The target is an acyl carrier protein from an unclassified Streptomyces: MMDDLRTNTPEQGVDQAYAREVVLRVVAAYAPDGSGGITPATVLEEELGYNSLRLVELSFAIEELFGLGSPGTTHLPPIETVAQLQDFVAATVAAGTSEPPTPEAVEDALARV

The starting design is a 77-residue minibinder: SRIEVMVRAQAESKAEYAIQYIKPGDDADDVADVVLRRVRHLTRGLPVPEELYEEIRDDLRDLFEEVLREKAAAAAA

Structure prediction before any mutation:
């Protein structure tokens, strides 16, 4: 009974939580105005100083890390909040249309910012 | 060529995405550079002639100049 309250397998839940954490780290790394106190409710442009070009760069970084954005596949939607990006990416991981990056790929991506 | 078709498909896809974000006041050359950098990365395993990337960069700049002009006109209306 309680096992049925999990809408995903335990492995999918771990992957989704990991994906949300990676997104948070990448958003923080790309943030022009620093990253203290970022939450899912944080608005990228108004609270972290993102401009149009930085949002495009962030989106490309996320696509690369998760293997998204191939022509003819699901694209990232326009993003306003951290949660919107986290929710989208986590959903693609759960659906099997993306792969969570290795920790090494994440560290390499963050070093290039 | 087949390589050109593949590279241009990537450029079109990434340009379409960038168009959703850019606003009047953005520099078309800067946007073209960001998009081209992504395209180069995505096609790094292909023997792409440099002149093709330069042609695409020019095409992207022209595209973004027009899109930014259109967005500015729409905002003024």
């Amino acid at each position: 009974m309680m096992d049925d309250l999990r809408t995903n397998t335990p492995e999918q839940g771990v992957d989704q939580a990991y994906a949300r954490e990676v997104v948070l780290r990448v958003v923080a790394a790309y943030a022009p105005d620093g990253s203290g106190g970022i939450t899912p409710a944080t608005v990228l442009e108004e609270e972290l100083g993102y401009n149009s070009l930085r949002l495009v760069e962030l989106s490309f970084a996320i696509e690369e890390l998760f293997g998204l954005g191939s022509p003819g596949t699901t694209h990232l939607p326009p993003i306003e909040t951290v949660a919107q990006l986290q929710d989208f990416v986590a959903a693609t991981v759960a659906a099997g249309t993306s792969e969570p990056p290795t920790p090494e790929a994440v560290e390499d991506a963050l070093a290039r910012v | 060529s087949r390589i050109e078709v593949m590279v241009r498909a990537q450029a079109e896809s990434k340009a379409e995405y960038a168009i959703q974000y850019i606003k009047p006041g953005d520099d078309a050359d800067d946007v073209a550079d960001v998009v081209l950098r992504r395209v180069r990365h995505l096609t790094r395993g292909l023997p792409v002639p440099e002149e093709l990337y330069e042609e695409i960069r020019d095409d992207l700049r022209d595209l973004f100049e027009e899109v930014l002009r259109e967005k500015a006109a729409a905002a003024a209306a």

The target's site combines a helical face, bearing nonpolar L53, L55, V56 and F60 and acidic E57, E63 and E64, with a loop running from L68 to I79. The binder meets it mainly with its first and second helices. Every structure and binding effect described here is computed, not measured. Swaps always change binder residues, and each design is compared with the baseline, the best design so far.

Does V34N/R38K strengthen predicted binding? No, it gets much weaker. On the second helix, N34 puts a polar amide against the target's L53 and F60, and K38 keeps arginine's salt bridges to E63 and E64. The binder's R37 and H41 lose their bonds to target E57 and E64, which may contribute.

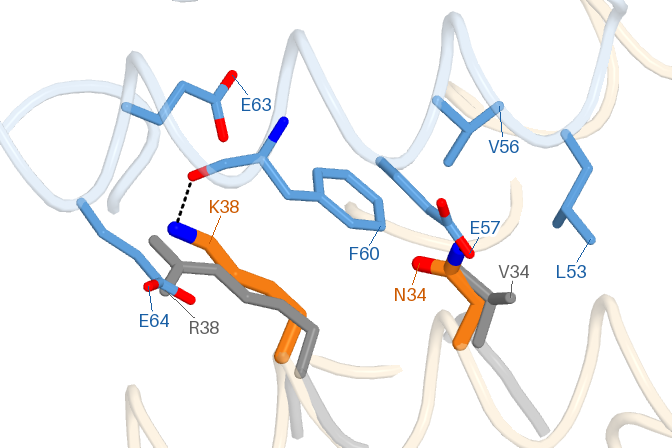
V34N and R38K near target E57, F60, E63 and E64, with old side chains gray, new ones orange and target residues blue. These views use one predicted model apiece and draw its polar contacts as dashes; the description keeps to bonds found in a majority of the models.

Would you tell me whether K14I/R37K improves predicted affinity? No, it drops. Isoleucine at 14, on the first helix, still lies against the target's F60 but cannot reproduce lysine's salt bridge to E63 or hydrogen bond to the G69 backbone. On the second helix, K37 lets go of target E57. The lost polar links are a plausible cause.

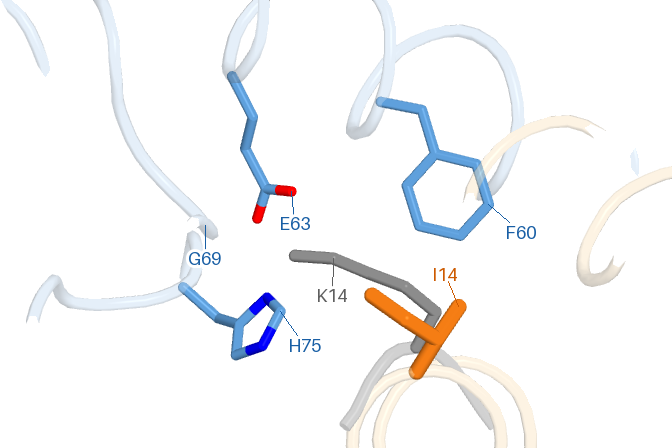
K14I beside target F60, E63 and G69.

Could you assess whether Q10W/R38Q makes a better or a worse binder? A better one, by prediction. On the first helix, tryptophan's broad ring covers the target's S70 as well as P71. Nearby, binder A9 reaches P71, and S13 gains hydrogen bonds to target H75 and the G69 backbone. Q38 trades salt bridges for a hydrogen bond to target E64 while staying on F60. A closer fit to the loop may explain the gain, and both swaps enter the baseline.

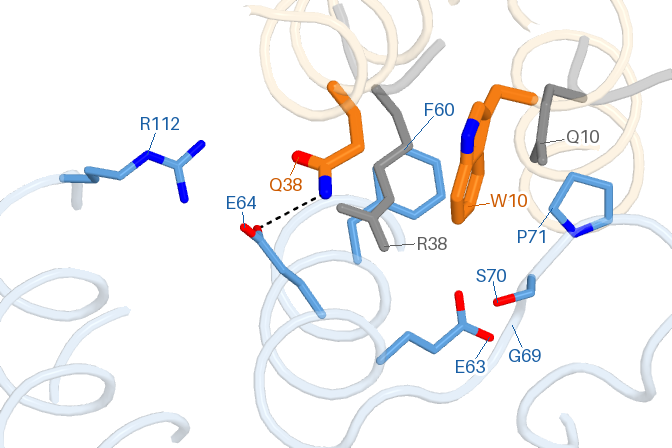
Q10W and R38Q with target F60, E64, S70 and P71.

Does L42D/R44A tighten modelled binding? No, it weakens. L42, late in the second helix, rests against the target's E64, and aspartate sets a negative charge beside that acid. R44, in the following loop, only grazes E64, and alanine makes no lasting contact. Charge repulsion is a likely contributor.

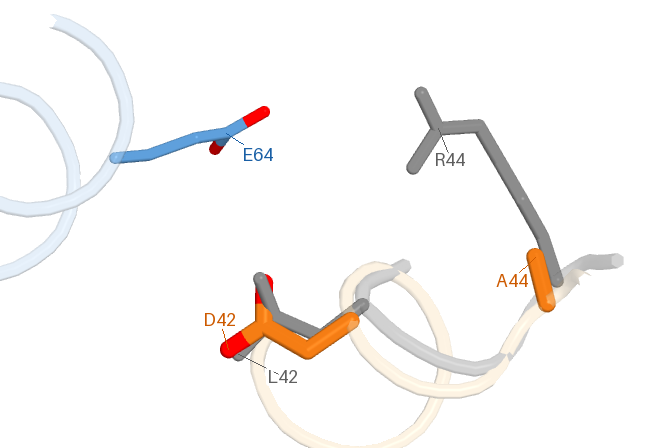
L42D and R44A near target E64.

Can you tell me whether E16L/Q38M raises predicted affinity? No, it falls sharply. On the first helix, L16 gives up only a faint touch on the target's H75. M38 stays on target F60 but loses the hydrogen bond to E64, and binder A9 and S13 slip from P71. An acidic neighbor may favor a hydrogen-bond donor at 38.

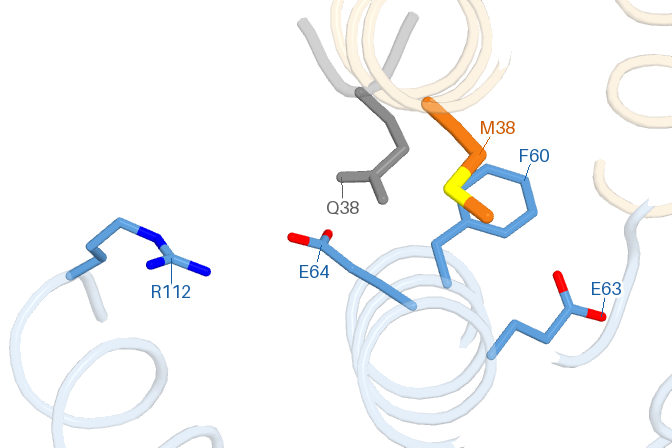
Q38M among target F60, E63 and E64.

Is the binder better or worse with W10L/D30W? It is predicted to be worse. The smaller L10 keeps the target's P71 but loses S70, and binder A9 and S13 loosen their hold on the same loop. W30, on the second helix, turns a marginal contact with target L53 into real packing, apparently without making up the difference.

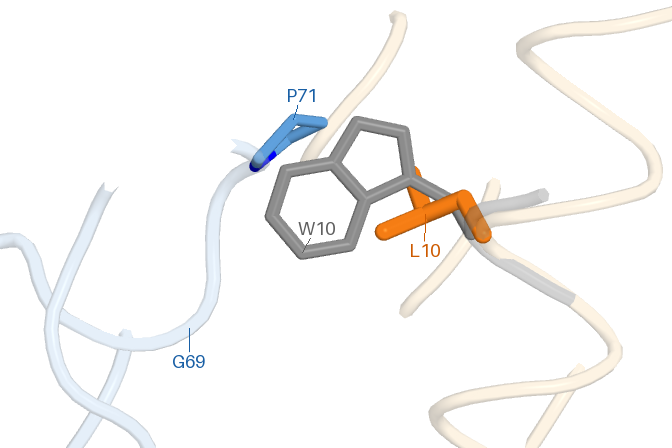
W10L near target G69 and P71, with the old binder laid onto the new pose.

Does W10L/V34Y strengthen computed binding? No, it becomes far weaker. L10 now hardly reaches the target's P71. Y34 spreads over target L53, V56, E57 and F60, where the baseline's valine meets only E57, but binder V31 loses L53 and Y17 loses H75. The bulky ring may displace its neighbors, so wider contact need not mean better fit.

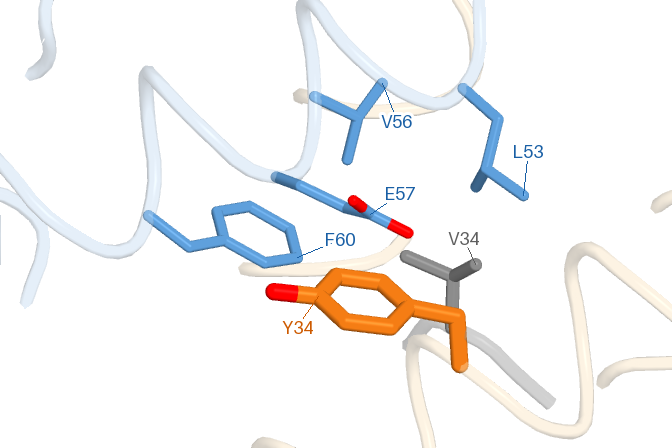
V34Y against target L53, V56, E57 and F60.

Could you say whether D30V/H41W improves modelled affinity? No, it drops a long way. V30 gains packing on the target's L53. Farther along the second helix, H41 hydrogen-bonds to target E64 and R112, whereas tryptophan merely leans on E64, crowding perhaps where binder L42 loses its contact. A small polar ring seems better suited to these charged partners.

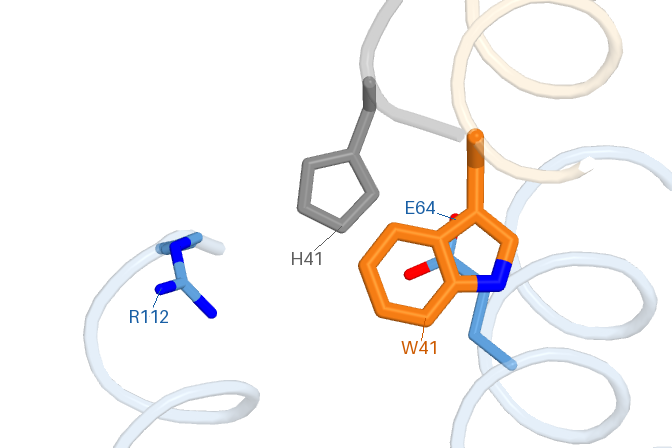
H41W beside target E64 and R112.

Would D30A/Q38L give a better or a worse binder? A much worse one, in the prediction. Position 30 skims the target's L53 before and after. L38 keeps target F60 but cannot hydrogen-bond to E64, and binder H41 and L42 lose links to R112 and E64 respectively. Suspicion falls on the nonpolar side chain at 38.

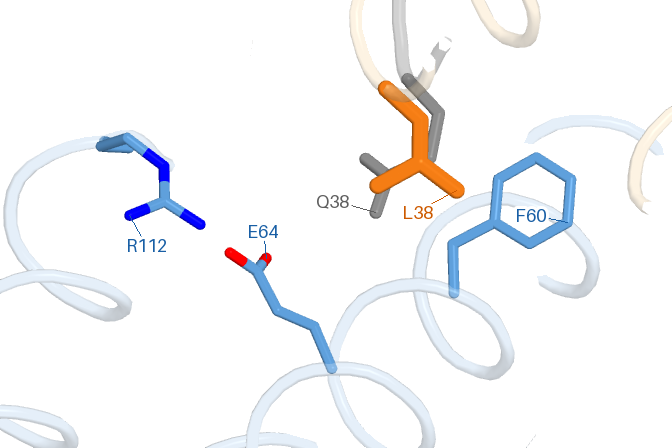
Q38L with target F60, E64 and R112.

Does A18W/Y21K strengthen predicted binding? No, it is far weaker, and the binder has no reliable placement. In the baseline's first helix, little A18 sits against the target's V56, while Y21 covers L55, V56 and P78 and bonds to the I79 backbone. Tryptophan may not fit, and lysine brings charge to a nonpolar patch, but the new contacts are unknown.

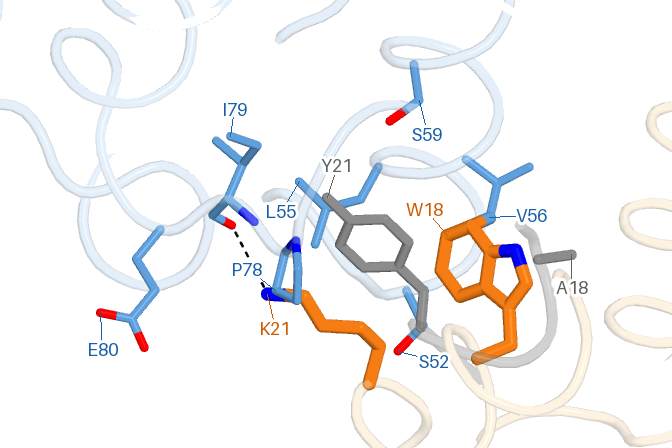
A18W and Y21K with target L55, V56, P78 and I79.

Would you tell me whether K14E/Q38M improves computed affinity? No, it drops steeply. Both positions still touch the target's F60, but E14 replaces a salt bridge to E63 with like charges at close range, and M38 again lacks the bond to E64. Each swap plausibly harms the match to this acidic stretch.

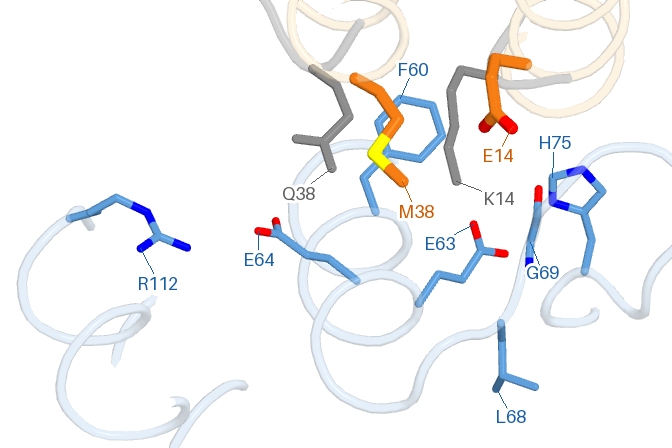
K14E and Q38M near target F60, E63 and E64.

Could you judge whether A18E/R37P makes the binder better or worse? Far worse, as modelled, with no dependable binding position. Glutamate may be too large and charged for alanine's place against the target's V56. Proline cannot form R37's salt bridge to target E57 and tends to disrupt helices. Either could be responsible.

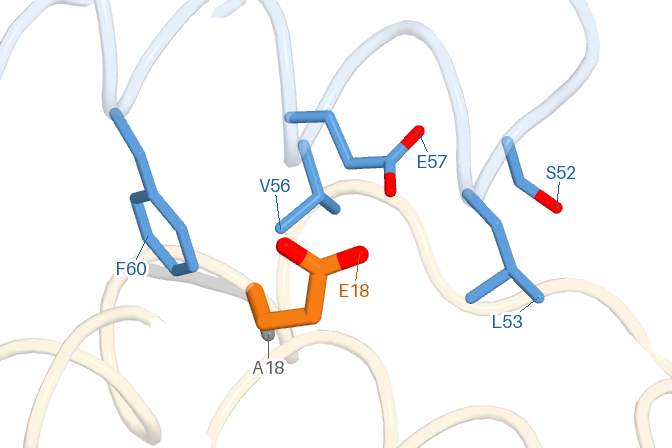
A18E near target L53, V56 and E57, with the variant laid onto the earlier design's pose.

Does E16Q/D26E strengthen predicted binding? No, it stays about the same. Q16 sheds a slight contact with the target's H75. In the loop between the binder's first two helices, E26 keeps aspartate's hydrogen bond to target S52, so either acid appears to serve. The baseline stands.

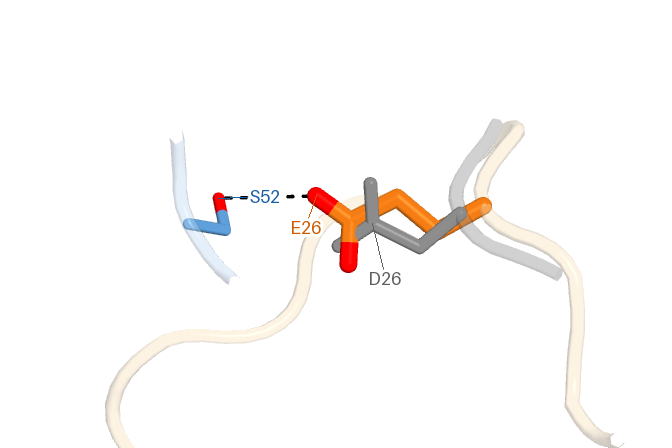
D26E beside target S52.

Can you tell me whether Y21F/R37E improves modelled affinity? No, it holds steady, and neither swap is kept. F21 loses the hydroxyl's bond to the target's I79 backbone but preserves the ring's packing on L55, V56 and P78. E37 gives up the salt bridge to target E57. Both polar links look dispensable, unless the swaps offset each other.

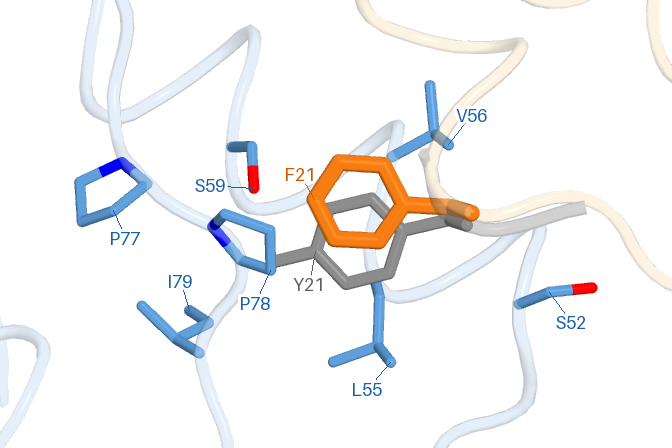
Y21F among target L55, V56, P78 and I79.

Is Q20K/Q38K a change for better or worse? Neither; predicted binding is comparable, and the baseline stays. Position 20, on the first helix, shifts from brushing the target's P78 to brushing H75 and L76. K38 keeps target F60 and forms a salt bridge with E64, suggesting that a positive charge can stand in for glutamine's amide.

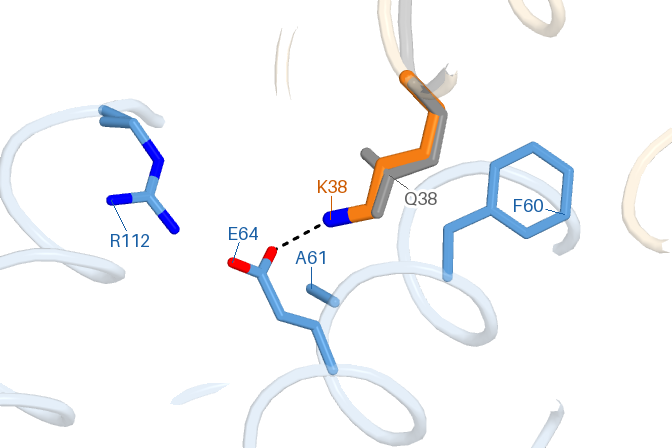
Q38K with target F60 and E64.

Does R37Q/Q38L strengthen computed binding? No, it weakens greatly. Q37 loses the target's E57, and L38 keeps F60 without bonding to E64. Binder H41 and L42 lose the same links as with D30A/Q38L. Since Y21F/R37E tolerated losing the E57 bridge, leucine is the likelier cause.

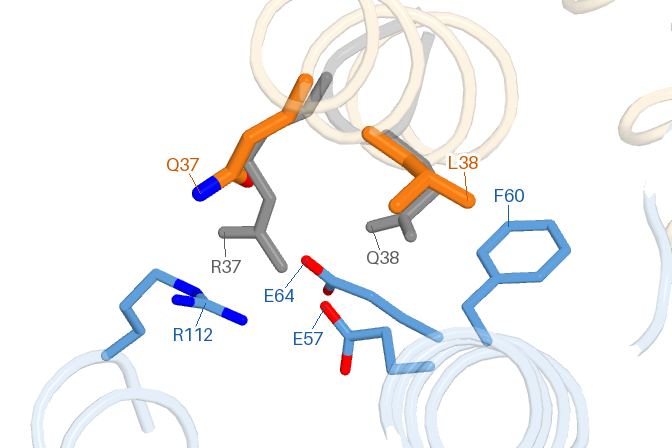
R37Q and Q38L near target E57, F60 and E64.

Could you say whether W10Y/Q20N raises predicted affinity? No, it declines. Tyrosine retains the target's P71 but not S70, and binder S13 loses its bond to the G69 backbone. The shorter N20 forfeits only a light touch on target P78. This hints that the loop favors tryptophan's larger ring.

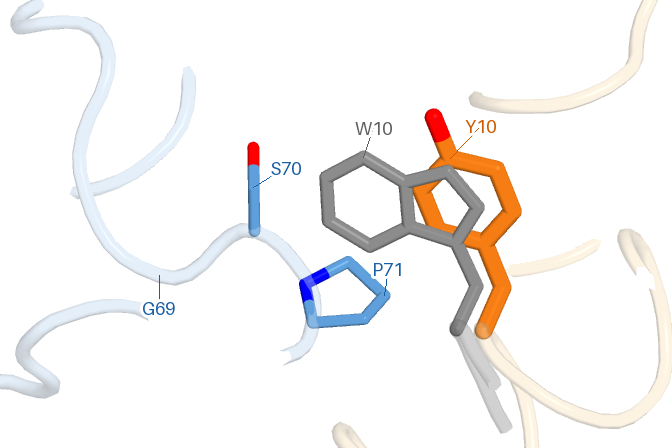
W10Y beside target G69, S70 and P71.

Would Q20N/V34E make a better or a worse binder? A worse one is predicted. N20 only skims the target's L76. E34 reaches target L53 but brings its negative charge close to E57, while binder V31, H41 and L42 each lose contact. Repulsion between the acids may unsettle the second helix.

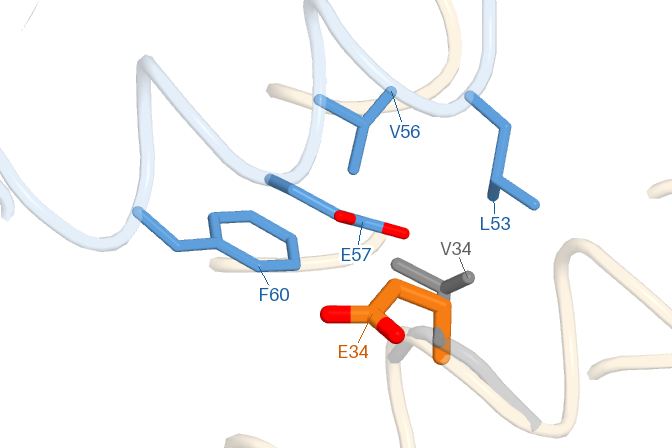
V34E near target L53, E57 and F60.

Does Y17T/Y21F strengthen predicted binding? Yes, it does. On the first helix, Y17 lies across the target's S59, F60, H75 and L76, bonding to S59 and the P77 backbone. The compact T17 instead meets F60 and hydrogen-bonds to E63. F21 loses its bond to the target's I79 backbone but adds packing on S59 and I79, and binder E16 settles against H75. Threonine may free room for the neighboring ring, though neither swap is tested alone. Both are kept.

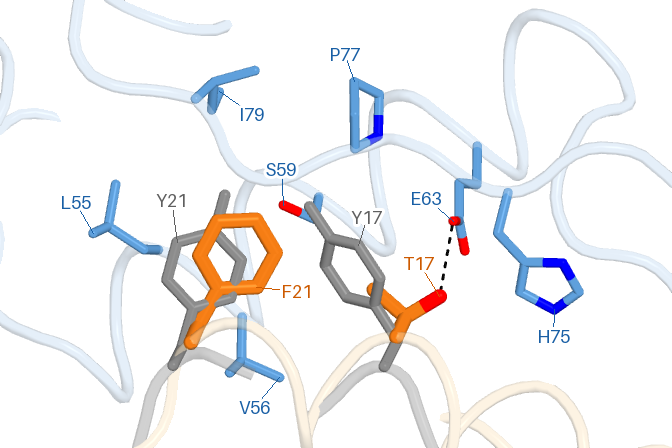
Y17T and Y21F with target L55, V56, S59, E63 and I79.

The best design overall carries Q10W/Y17T/Y21F/R38Q and is predicted to bind better than the start, with a confidently modelled interface: SRIEVMVRAWAESKAETAIQFIKPGDDADDVADVVLRQVRHLTRGLPVPEELYEEIRDDLRDLFEEVLREKAAAAAA

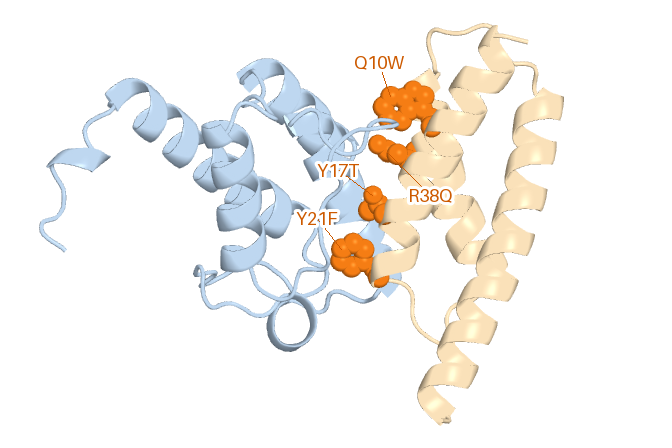
The whole final complex, with the target pale blue, the binder pale orange and side chains that differ from the start shown as orange spheres.

On the binder's first helix, the predictions favor tryptophan at 10, covering the target's S70 and P71, with S13 hydrogen-bonding to that loop. They favor lysine at 14 facing target E63, and alanine at 18 against V56. Position 21 suits an aromatic ring on the target's L55, V56 and P78, best as phenylalanine paired with threonine at 17.

On the second helix, they favor compact valine at 34, histidine at 41 between target E64 and R112, and leucine at 42. Position 38 wants a side chain that can both lie on target F60 and bond to E64, such as glutamine or lysine. Binder positions 16, 20, 26 and 37 appear more forgiving, while added packing from 30 rescues no design.

The predictions argue against acids at binder positions 14, 34 and 42, which face target acids, and against leucine or methionine at 38, smaller residues at 10, and bulk at 18, 34 or 41. Because every swap comes with a partner, these preferences are inferences, firmest where they recur at 10 and 38.